Biochemist: The target is the Halobacterial output domain-containing protein from Halogeometricum borinquense: MTGTKASNGDAGSETTQGREEMALKIVSVIADAKGCKPLDLKPLYWVVDTEAIEQLVEQSSTVSFEISFDYEGGQVTVTSDGNITYEMADE

The starting nanobody, numbered sequentially along its chain, is: EVQLQASGGGLVQAGGSLRLSCAASGSFSNVPSMAWYRQSPGKERELVAKSDYRGTEYADSVKGRFTISNDAAKNTVDLQMNSLKPEDTAVYYCNAWARLRSRGGPIYINVWGQGTQVTVSS

A model of the two together, with the target as the first chain:
């Protein structure tokens, strides 16, 4: 998979539709937010069903959704437009 | 796979009634919180009625006229709308909020279905 984004620049982002890319994007966003490498994070699949998240994003043209879960000390939010945000708890 | 199907909209004369229905499908670890919202042109989407384990909540503008009910066995929520007024004209959206269990802890999902048009003519 190519197309690693250094920052979440949703302006001009093509809301990528690759199936595995969403999981990689989530990890990249959190790693950037924490100032570390993706390999320094717990594997995302330990926390959530990454295939289920990707299927929901793929279905975004038929439903509108927002998913949130705890990961690496903060809360991740994924929306149906493919936007990913991360917020450290109580910081 | 999560789906949220809303139905029952249409055209009705003022004073009339409509019943909206919304069915949620997919894996949920608990009975979801389900709600009806509506949006008129040029306005923000507003809560109409909400049902969860704590009970029900209604917008002031619909109290006494609308009744939300759910069937946890079917994962459906209905909105009975009586004494309809032209100001009730809007697109009505079904919304579900659920907490799911996953391998690493809870996941929260907030899902919106396609809207159904309700038009109340005077």
């Amino acid at each position: 998979m190519t197309g690693t984004k250094a920052s979440n620049g949703d302006a001009g982002s093509e809301t990528t539709q690759g199936r595995e890319e969403m999981a990689l994007k989530i990890v990249s966003v959190i790693a950037d937010a924490k100032g570390c490498k993706p390999l320094d994070l717990k594997p995302l699949y330990w926390v959530v069903d990454t295939e289920a998240i990707e299927q929901l994003v793929e279905q975004s043209s038929t439903v509108s959704f927002e998913i949130s879960f705890d990961y690496e000390g903060g809360q991740v939010t994924v929306t149906s437009d493919g936007n990913i945000t991360y917020e450290m708890a109580d910081e | 796979e999560v789906q949220l199907q809303a139905s029952g909209g249409g055209l009705v004369q003022a004073g009339g009634s409509l019943r909206l229905s919304c069915a949620a499908s997919g894996s949920f670890s608990n009975v979801p919180s389900m709600a009806w919202y509506r949006q008129s042109p040029g306005k923000e989407r507003e809560l109409v009625a909400k049902s969860d384990y704590r009970g029900t909540e209604y917008a002031d503008s619909v109290k006494g006229r609308f009744t939300i009910s759910n069937d946890a066995a079917k994962n459906t929520v209905d909105l009975q709308m009586n004494s309809l007024k032209p100001e009730d004209t809007a697109v009505y959206y079904c919304n579900a909020w659920a907490r799911l269990r996953s391998r690493g802890g809870p996941i929260y999902i907030n899902v919106w279905g396609q809207g159904t048009q309700v038009t109340v003519s005077s």

Structural biologist: Every structure and binding outcome here is computed, and none is measured.

Biochemist: Is any binding penalty predicted for N30Y+Y53E+T56I in the nanobody?

Structural biologist: None, and no real bonus either. Position 30 in CDR1 and positions 53 and 56 in CDR2 make no steady contact with the target, before or after. The starting design remains the current lead.

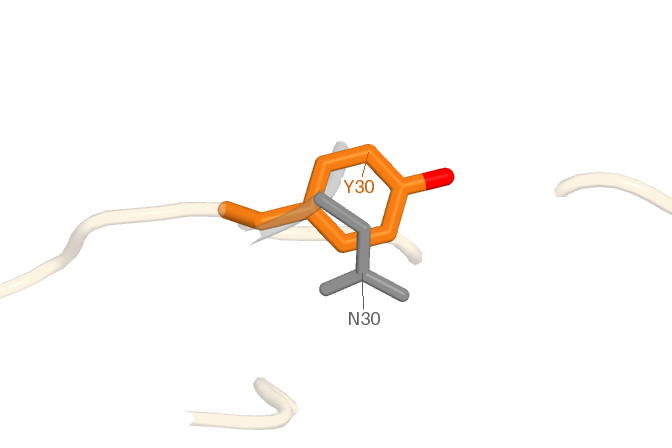
N30Y, with no target residue near enough to draw; close-ups show old side chains in gray, new ones in orange and target residues in blue. Dashes in these pictures mark polar contacts in a single prediction; only those that persist from model to model count as bonds in the text.

Biochemist: What does G105Y+Y108S+I109Y do to predicted affinity?

Structural biologist: It reduces it, so we drop this candidate. In the lead's CDR3, Gly105 grazes target Val47, Tyr108 makes a backbone hydrogen bond with target Ser68, and Ile109 brushes target Glu66 and Ile67. The candidate cannot be placed reliably. The new tyrosines may crowd the interface, but no change is tested alone.

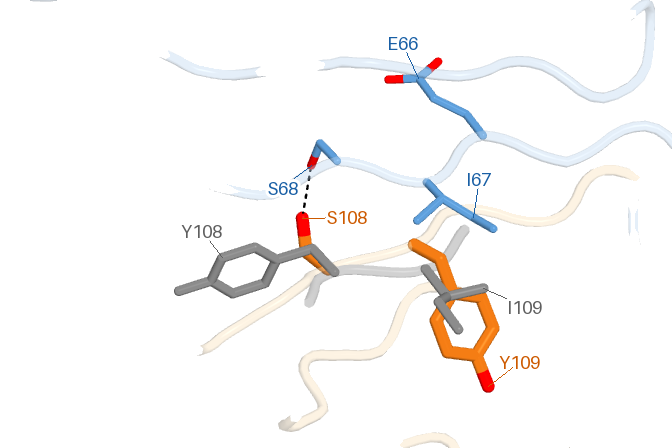
Y108S and I109Y beside target Glu66, Ile67 and Ser68.

Biochemist: Is modelled binding better after Y53P+G55S+S102V, or not?

Structural biologist: Far better in the model, and this becomes the current lead. In CDR3, Ser102 hydrogen-bonds to the backbone of target Val47, whereas Val102 rests against target Asp49 and Ala52. Binder Arg103 gains hydrogen bonding with Asp49, and binder Gly105 now pairs with Val47, backbone to backbone. A small nonpolar side chain may seat the loop better, although the CDR2 changes, which make no steady contact, could contribute.

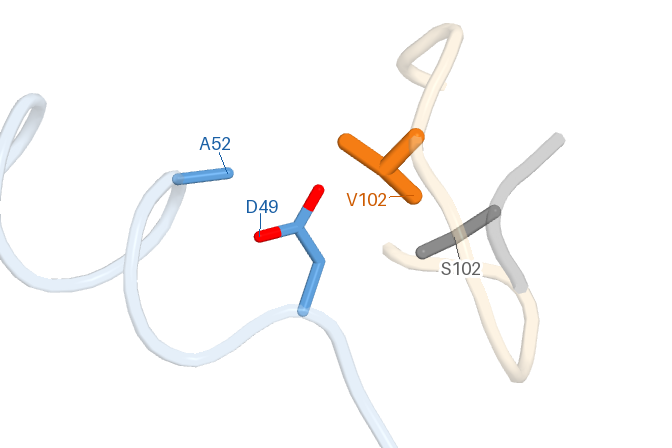
S102V beside target Asp49 and Ala52, with the old binder laid onto the new pose.

Biochemist: Could R103T+Y108Q+V111A cost the binder some of its predicted grip?

Structural biologist: Yes, the predicted grip loosens sharply, so the lead stays. In CDR3, Thr103 gives up arginine's bonds to target Asp49 and only skims residues 46 to 48. Ala111 hardly reaches target Val63 and Phe65, which valine lies against. Gln108 keeps the backbone bond to target Ser68, but binder residues 105, 107 and 109 also lose contacts. Shorter side chains at 103 and 111 plausibly weaken both ends of the interface.

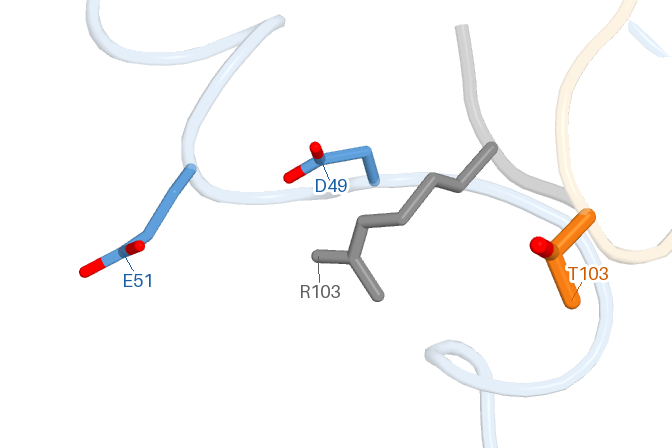
R103T near target Asp49 and Glu51.

Biochemist: Does V102Y+I109N+V111Q make the binder stick better in the prediction?

Structural biologist: No, predicted binding is much worse, with no dependable pose, and we discard it. The lead's Ile109 sits against target Phe65 and Ile67, and its Val111 against Val63 and Phe65. Polar amides probably suit that greasy surface poorly, and tyrosine may be too large for Val102's place beside target Ala52.

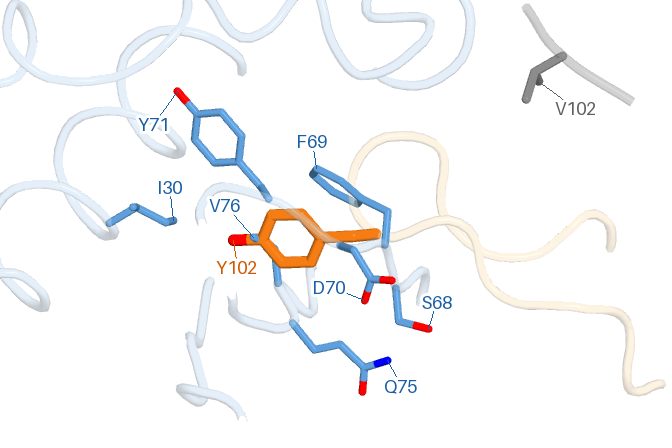
V102Y laid onto the earlier design's pose, near target residues including Phe69, Asp70 and Tyr71.

Biochemist: Any computed penalty from R103Y+G105F+N110H?

Structural biologist: Yes, a heavy one, and the lead stands. The lead's Arg103, Gly105 and Asn110 make backbone bonds with target Asp49, Val47 and Glu66, respectively, while the candidate finds no convincing placement. Backbone pairing still needs room for the side chains, and these rings may not fit.

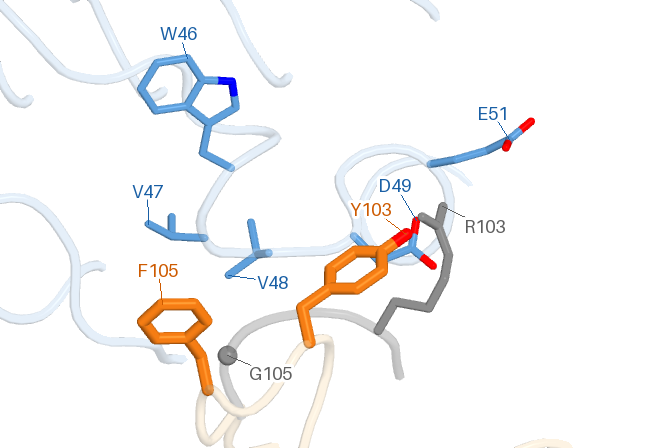
R103Y and G105F near target Trp46, Val47, Val48, Asp49 and Glu51.

Biochemist: How does A98G+V102T+G105P affect expected affinity?

Structural biologist: It lowers the expected affinity greatly, so nothing carries forward. Binder Thr102 keeps target Asp49 but loses Ala52. Pro105 touches target Val47 without glycine's backbone bond, which fits proline's lack of an amide hydrogen. Binder Arg103 also loses its backbone pairing with Asp49, though binder Glu1 picks up target Gln59. Position 98 in CDR3 has no steady contact either way.

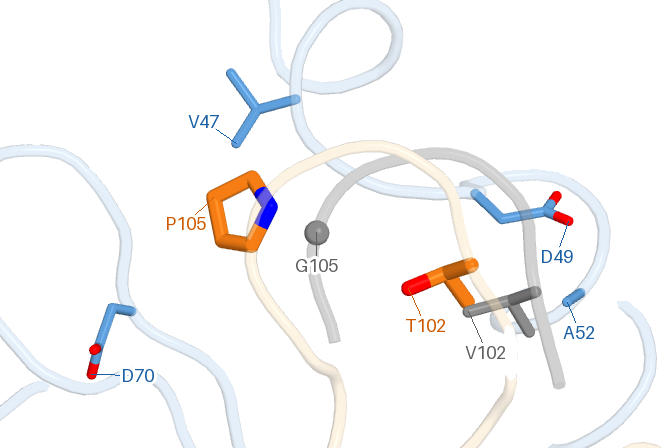
G105P and V102T with target Val47, Asp49, Ala52 and Asp70.

Biochemist: After Y108A+I109L+N110A, is predicted binding better or not?

Structural biologist: Not. It is predicted to be far worse, without a trustworthy pose, and we keep the lead. There, binder Tyr108 and Asn110 pair with the backbone of target Ser68 and Glu66, like a neighboring strand, while Ile109 covers Phe65 and Ile67. Alanine and leucine favor strands less than tyrosine and isoleucine do, which might unsettle that pairing.

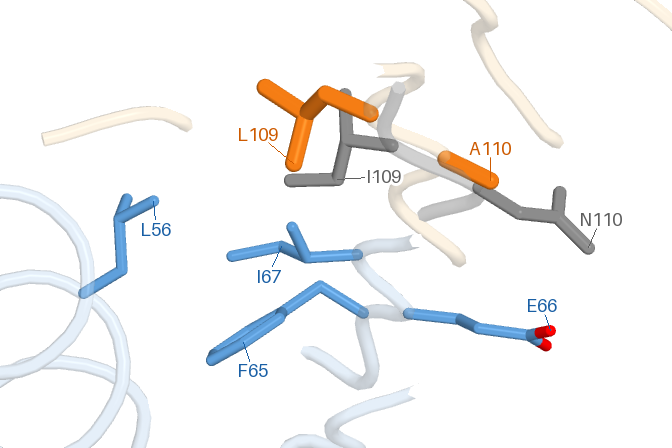
I109L and N110A beside target Leu56, Phe65, Glu66 and Ile67.

Biochemist: Might V31I+D52S loosen the modelled grip?

Structural biologist: Yes, the modelled grip loosens drastically, and the candidate is set aside. Neither Val31 in CDR1 nor Asp52 in CDR2 steadily touches the target, yet the pose becomes uncertain. The contacts do not explain this.

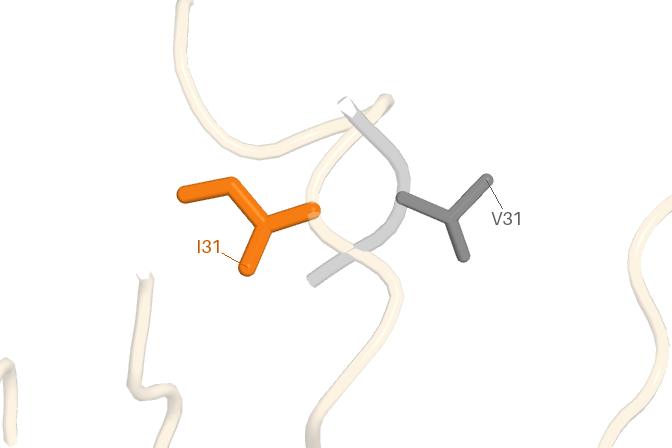
V31I laid onto the earlier design's pose, with no target residue close enough to draw.

Biochemist: Is the binder expected to stick better with P32F+R54T?

Structural biologist: Yes, expected binding improves, making this the current lead. Position 32 in CDR1 and position 54 in CDR2 lack steady target contact before and after. Elsewhere, the binder's framework Trp112 settles against target Ser64, while its Val111 loses target Val63. Any benefit looks indirect, and that exchange does not clearly account for it.

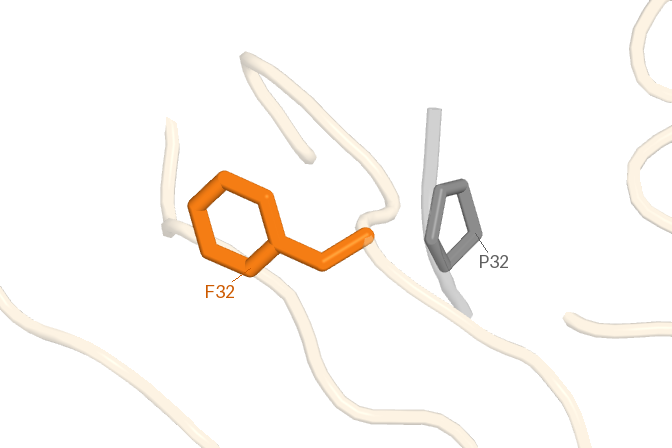
P32F, with no target residue within drawing range.

Biochemist: Does V102T+G105P carry a predicted penalty?

Structural biologist: Yes, a large one, so the lead is unchanged. Again binder Thr102 loses target Ala52, and Pro105 touches target Val47 without the backbone bond. The pair is therefore unfavorable without A98G, though we cannot divide the cost between threonine's polarity and proline's constrained backbone.

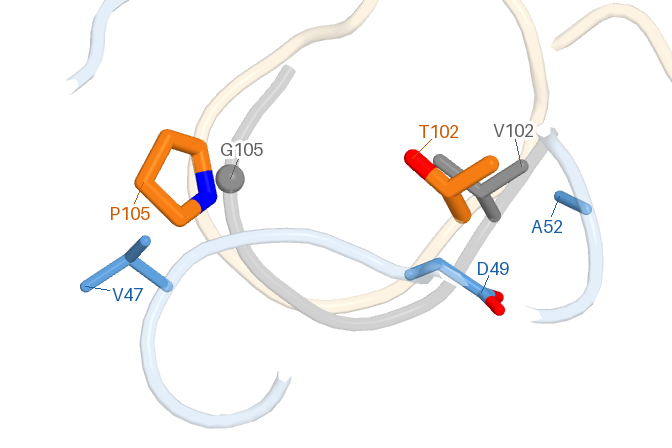
V102T and G105P with target Val47, Asp49 and Ala52.

Biochemist: What happens to computed affinity with N30Y+V31I+D52S?

Structural biologist: It stays about the same, and we retain the lead. None of these CDR1 and CDR2 positions holds a target contact, old or new, although binder Glu1 gains target Gln59. V31I+D52S fares badly on the earlier lead, so its effect may depend on the surrounding sequence.

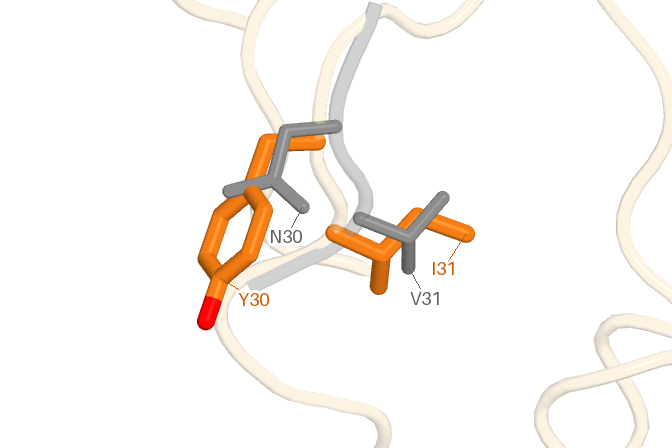
N30Y and V31I, with no target residue near enough to show.

Biochemist: Is binding predicted to be better after W97Y+V111I, or not?

Structural biologist: Not better; the prediction is essentially unchanged, and so is the lead. In CDR3, Tyr97 loses tryptophan's faint touch on target Ser68. Ile111 lies against target Val63 where valine lies against Phe65. Binder Gln114 gains target Thr62, while binder Ile109 loses Leu56. This looks like an even trade, with 111 still branched and hydrophobic.

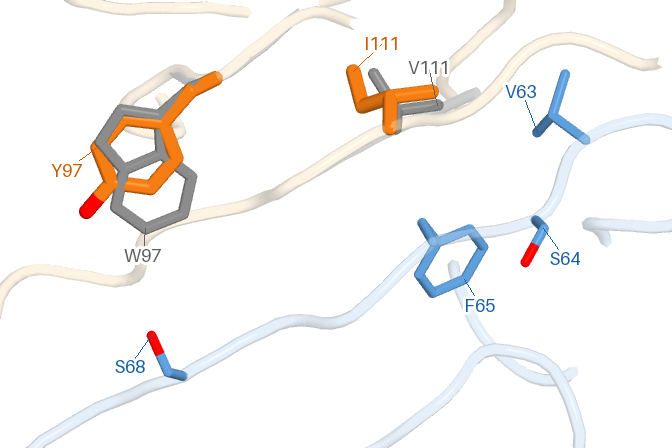
V111I and W97Y near target Val63, Ser64, Phe65 and Ser68.

Biochemist: Could V102L+G105R+I107F cost any predicted grip?

Structural biologist: Yes, a great deal of it, and we leave this candidate, whose pose is unresolved. The lead's Ile107 in CDR3 nestles among target Val48, Ile53 and Ile67, its Val102 meets Asp49 and Ala52, and its Gly105 bonds to Val47. Enlarging them all together may overfill that space.

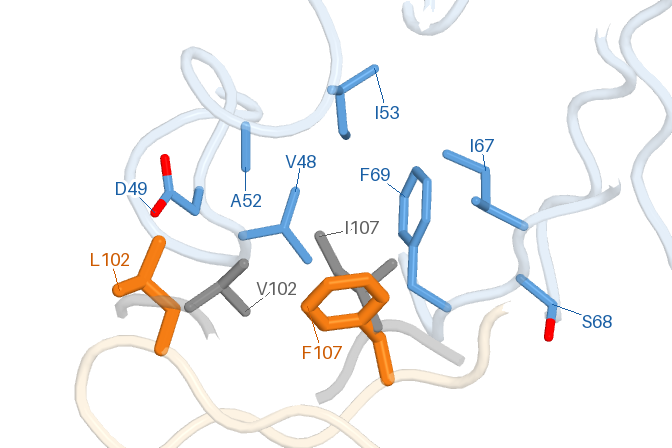
I107F and V102L laid onto the earlier design's pose, near target Val48, Asp49, Ala52, Ile53 and Ile67.

Biochemist: Does N30Y+W97N+G105N make the binder stick better in the model?

Structural biologist: Yes, modelled binding improves, and this is now the current lead. Binder Asn105 keeps glycine's backbone bond with target Val47, leans against that residue, and adds a hydrogen bond to the backbone of target Asp70. Tyr30 and Asn97 have no steady contact, so Trp97's light touch on target Ser68 goes. A compact amide bridging Val47 and Asp70 is the likeliest explanation, though it is not isolated.

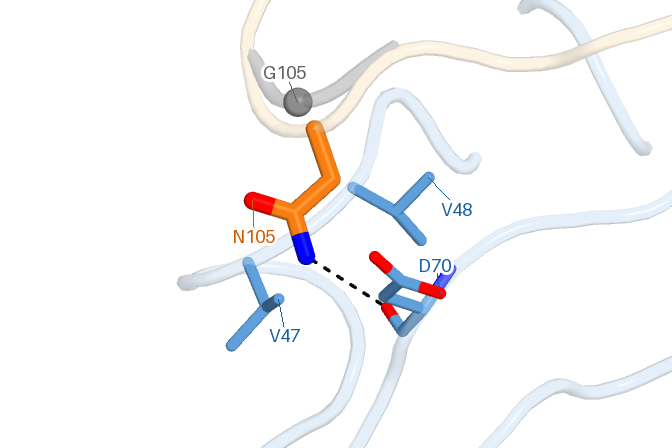
G105N with target Val47, Val48 and Asp70.

Biochemist: Any modelled penalty from G104R+N105Y+N110Y?

Structural biologist: Yes, a severe one, so the lead holds. In CDR3, Arg104 presses on target Val47, which glycine only grazes. Tyr105 keeps Val47 but loses the bond to target Asp70, and Tyr110 keeps the backbone bond to target Glu66. Binder Arg103 loses a hydrogen bond to target Asp49. The extra bulk seems to come at the expense of polar contacts.

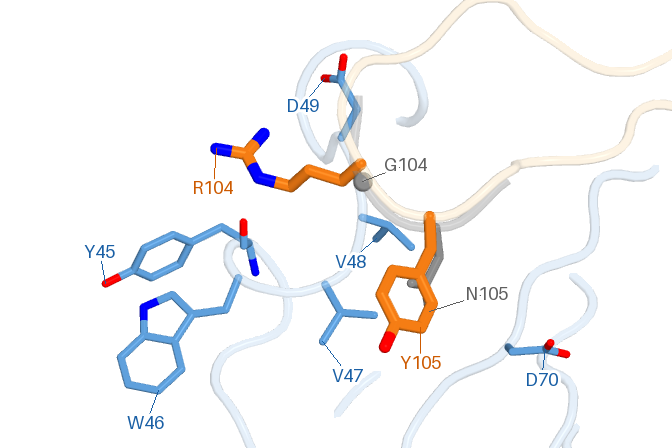
N105Y and G104R near target residues including Val47, Asp49 and Asp70.

Biochemist: What does I107L+Y108W do to expected affinity?

Structural biologist: Expected affinity falls steeply, and we do not keep it. Binder Leu107 retains target Val48, Ile53 and Ile67 and adds Phe69, while Trp108 preserves the backbone bond to target Ser68. The contacts do not explain the drop; losing isoleucine's strand-favoring shape is one guess.

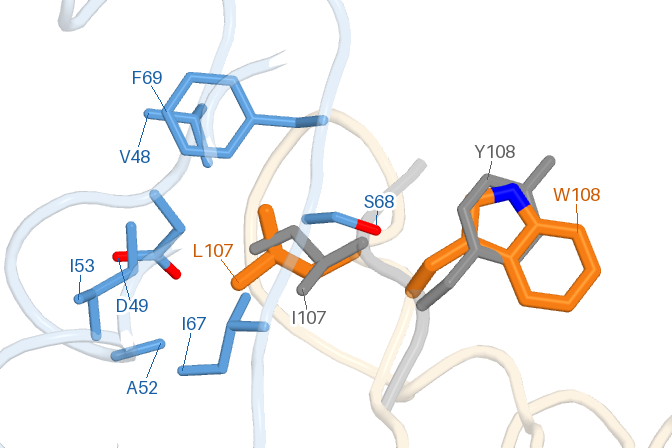
I107L and Y108W near target Val48, Ile53, Ile67, Ser68 and Phe69.

Biochemist: Is computed binding better after L100V+G104M+I109A, or not?

Structural biologist: Not. It is computed to be far worse, and the lead remains. In CDR3, Val100 meets target Leu56 more closely than leucine does, and Met104 spreads from glycine's slight Val47 contact across target Trp46 to Val48. But Ala109 only brushes target Glu66 and Ile67, giving up isoleucine's hold on Leu56, Phe65 and Ile67. Binder Arg103 again loses a bond to target Asp49. Those losses probably outweigh the additions.

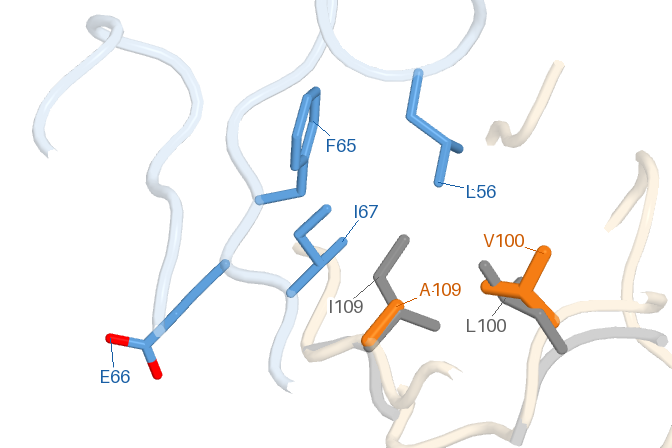
I109A and L100V beside target Leu56, Phe65, Glu66 and Ile67.

Biochemist: Which design comes out best overall?

Structural biologist: The one carrying N30Y+P32F+Y53P+R54T+G55S+W97N+S102V+G105N. It has a confident modelled interface and is predicted to bind far better than the start: EVQLQASGGGLVQAGGSLRLSCAASGSFSYVFSMAWYRQSPGKERELVAKSDPTSTEYADSVKGRFTISNDAAKNTVDLQMNSLKPEDTAVYYCNANARLRVRGNPIYINVWGQGTQVTVSS

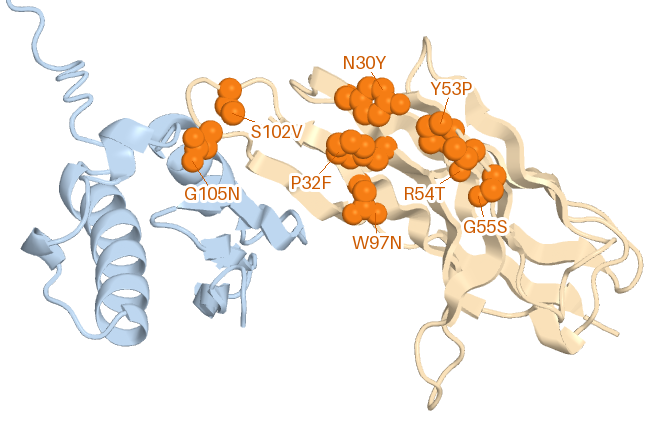
The whole final complex, with the target pale blue, the binder pale orange and side chains that differ from the start as orange spheres.

Biochemist: What does this target want from a binder?

Structural biologist: The predictions favor a CDR3 that runs alongside the target's strand, with binder Tyr108, Asn110 and framework Trp112 pairing with the backbone of target Ser68, Glu66 and Ser64. Between them belong branched hydrophobic side chains: Ile107 against target Val48, Ile53 and Ile67, Ile109 against Leu56, Phe65 and Ile67, and valine or isoleucine at 111 near Phe65 and Val63. Framework Val2 adds contact with target Leu56 and Gln59.

Earlier in the loop, they favor a small nonpolar Val102 by target Asp49, and Arg103 bonding with Asp49 and the backbone of Tyr45 and Val48. Glycine suits 104, and a compact Asn105 links target Val47 to Asp70.

They disfavor candidates with bulk at 104, proline, aromatics or arginine at 105, or replacements for Arg103, Ile107, Tyr108, Ile109 or Asn110. These changes all come in combinations, so individual blame is uncertain. CDR1 and CDR2 changes can shift predicted binding without touching the target, and added contact alone is no assurance of a better prediction.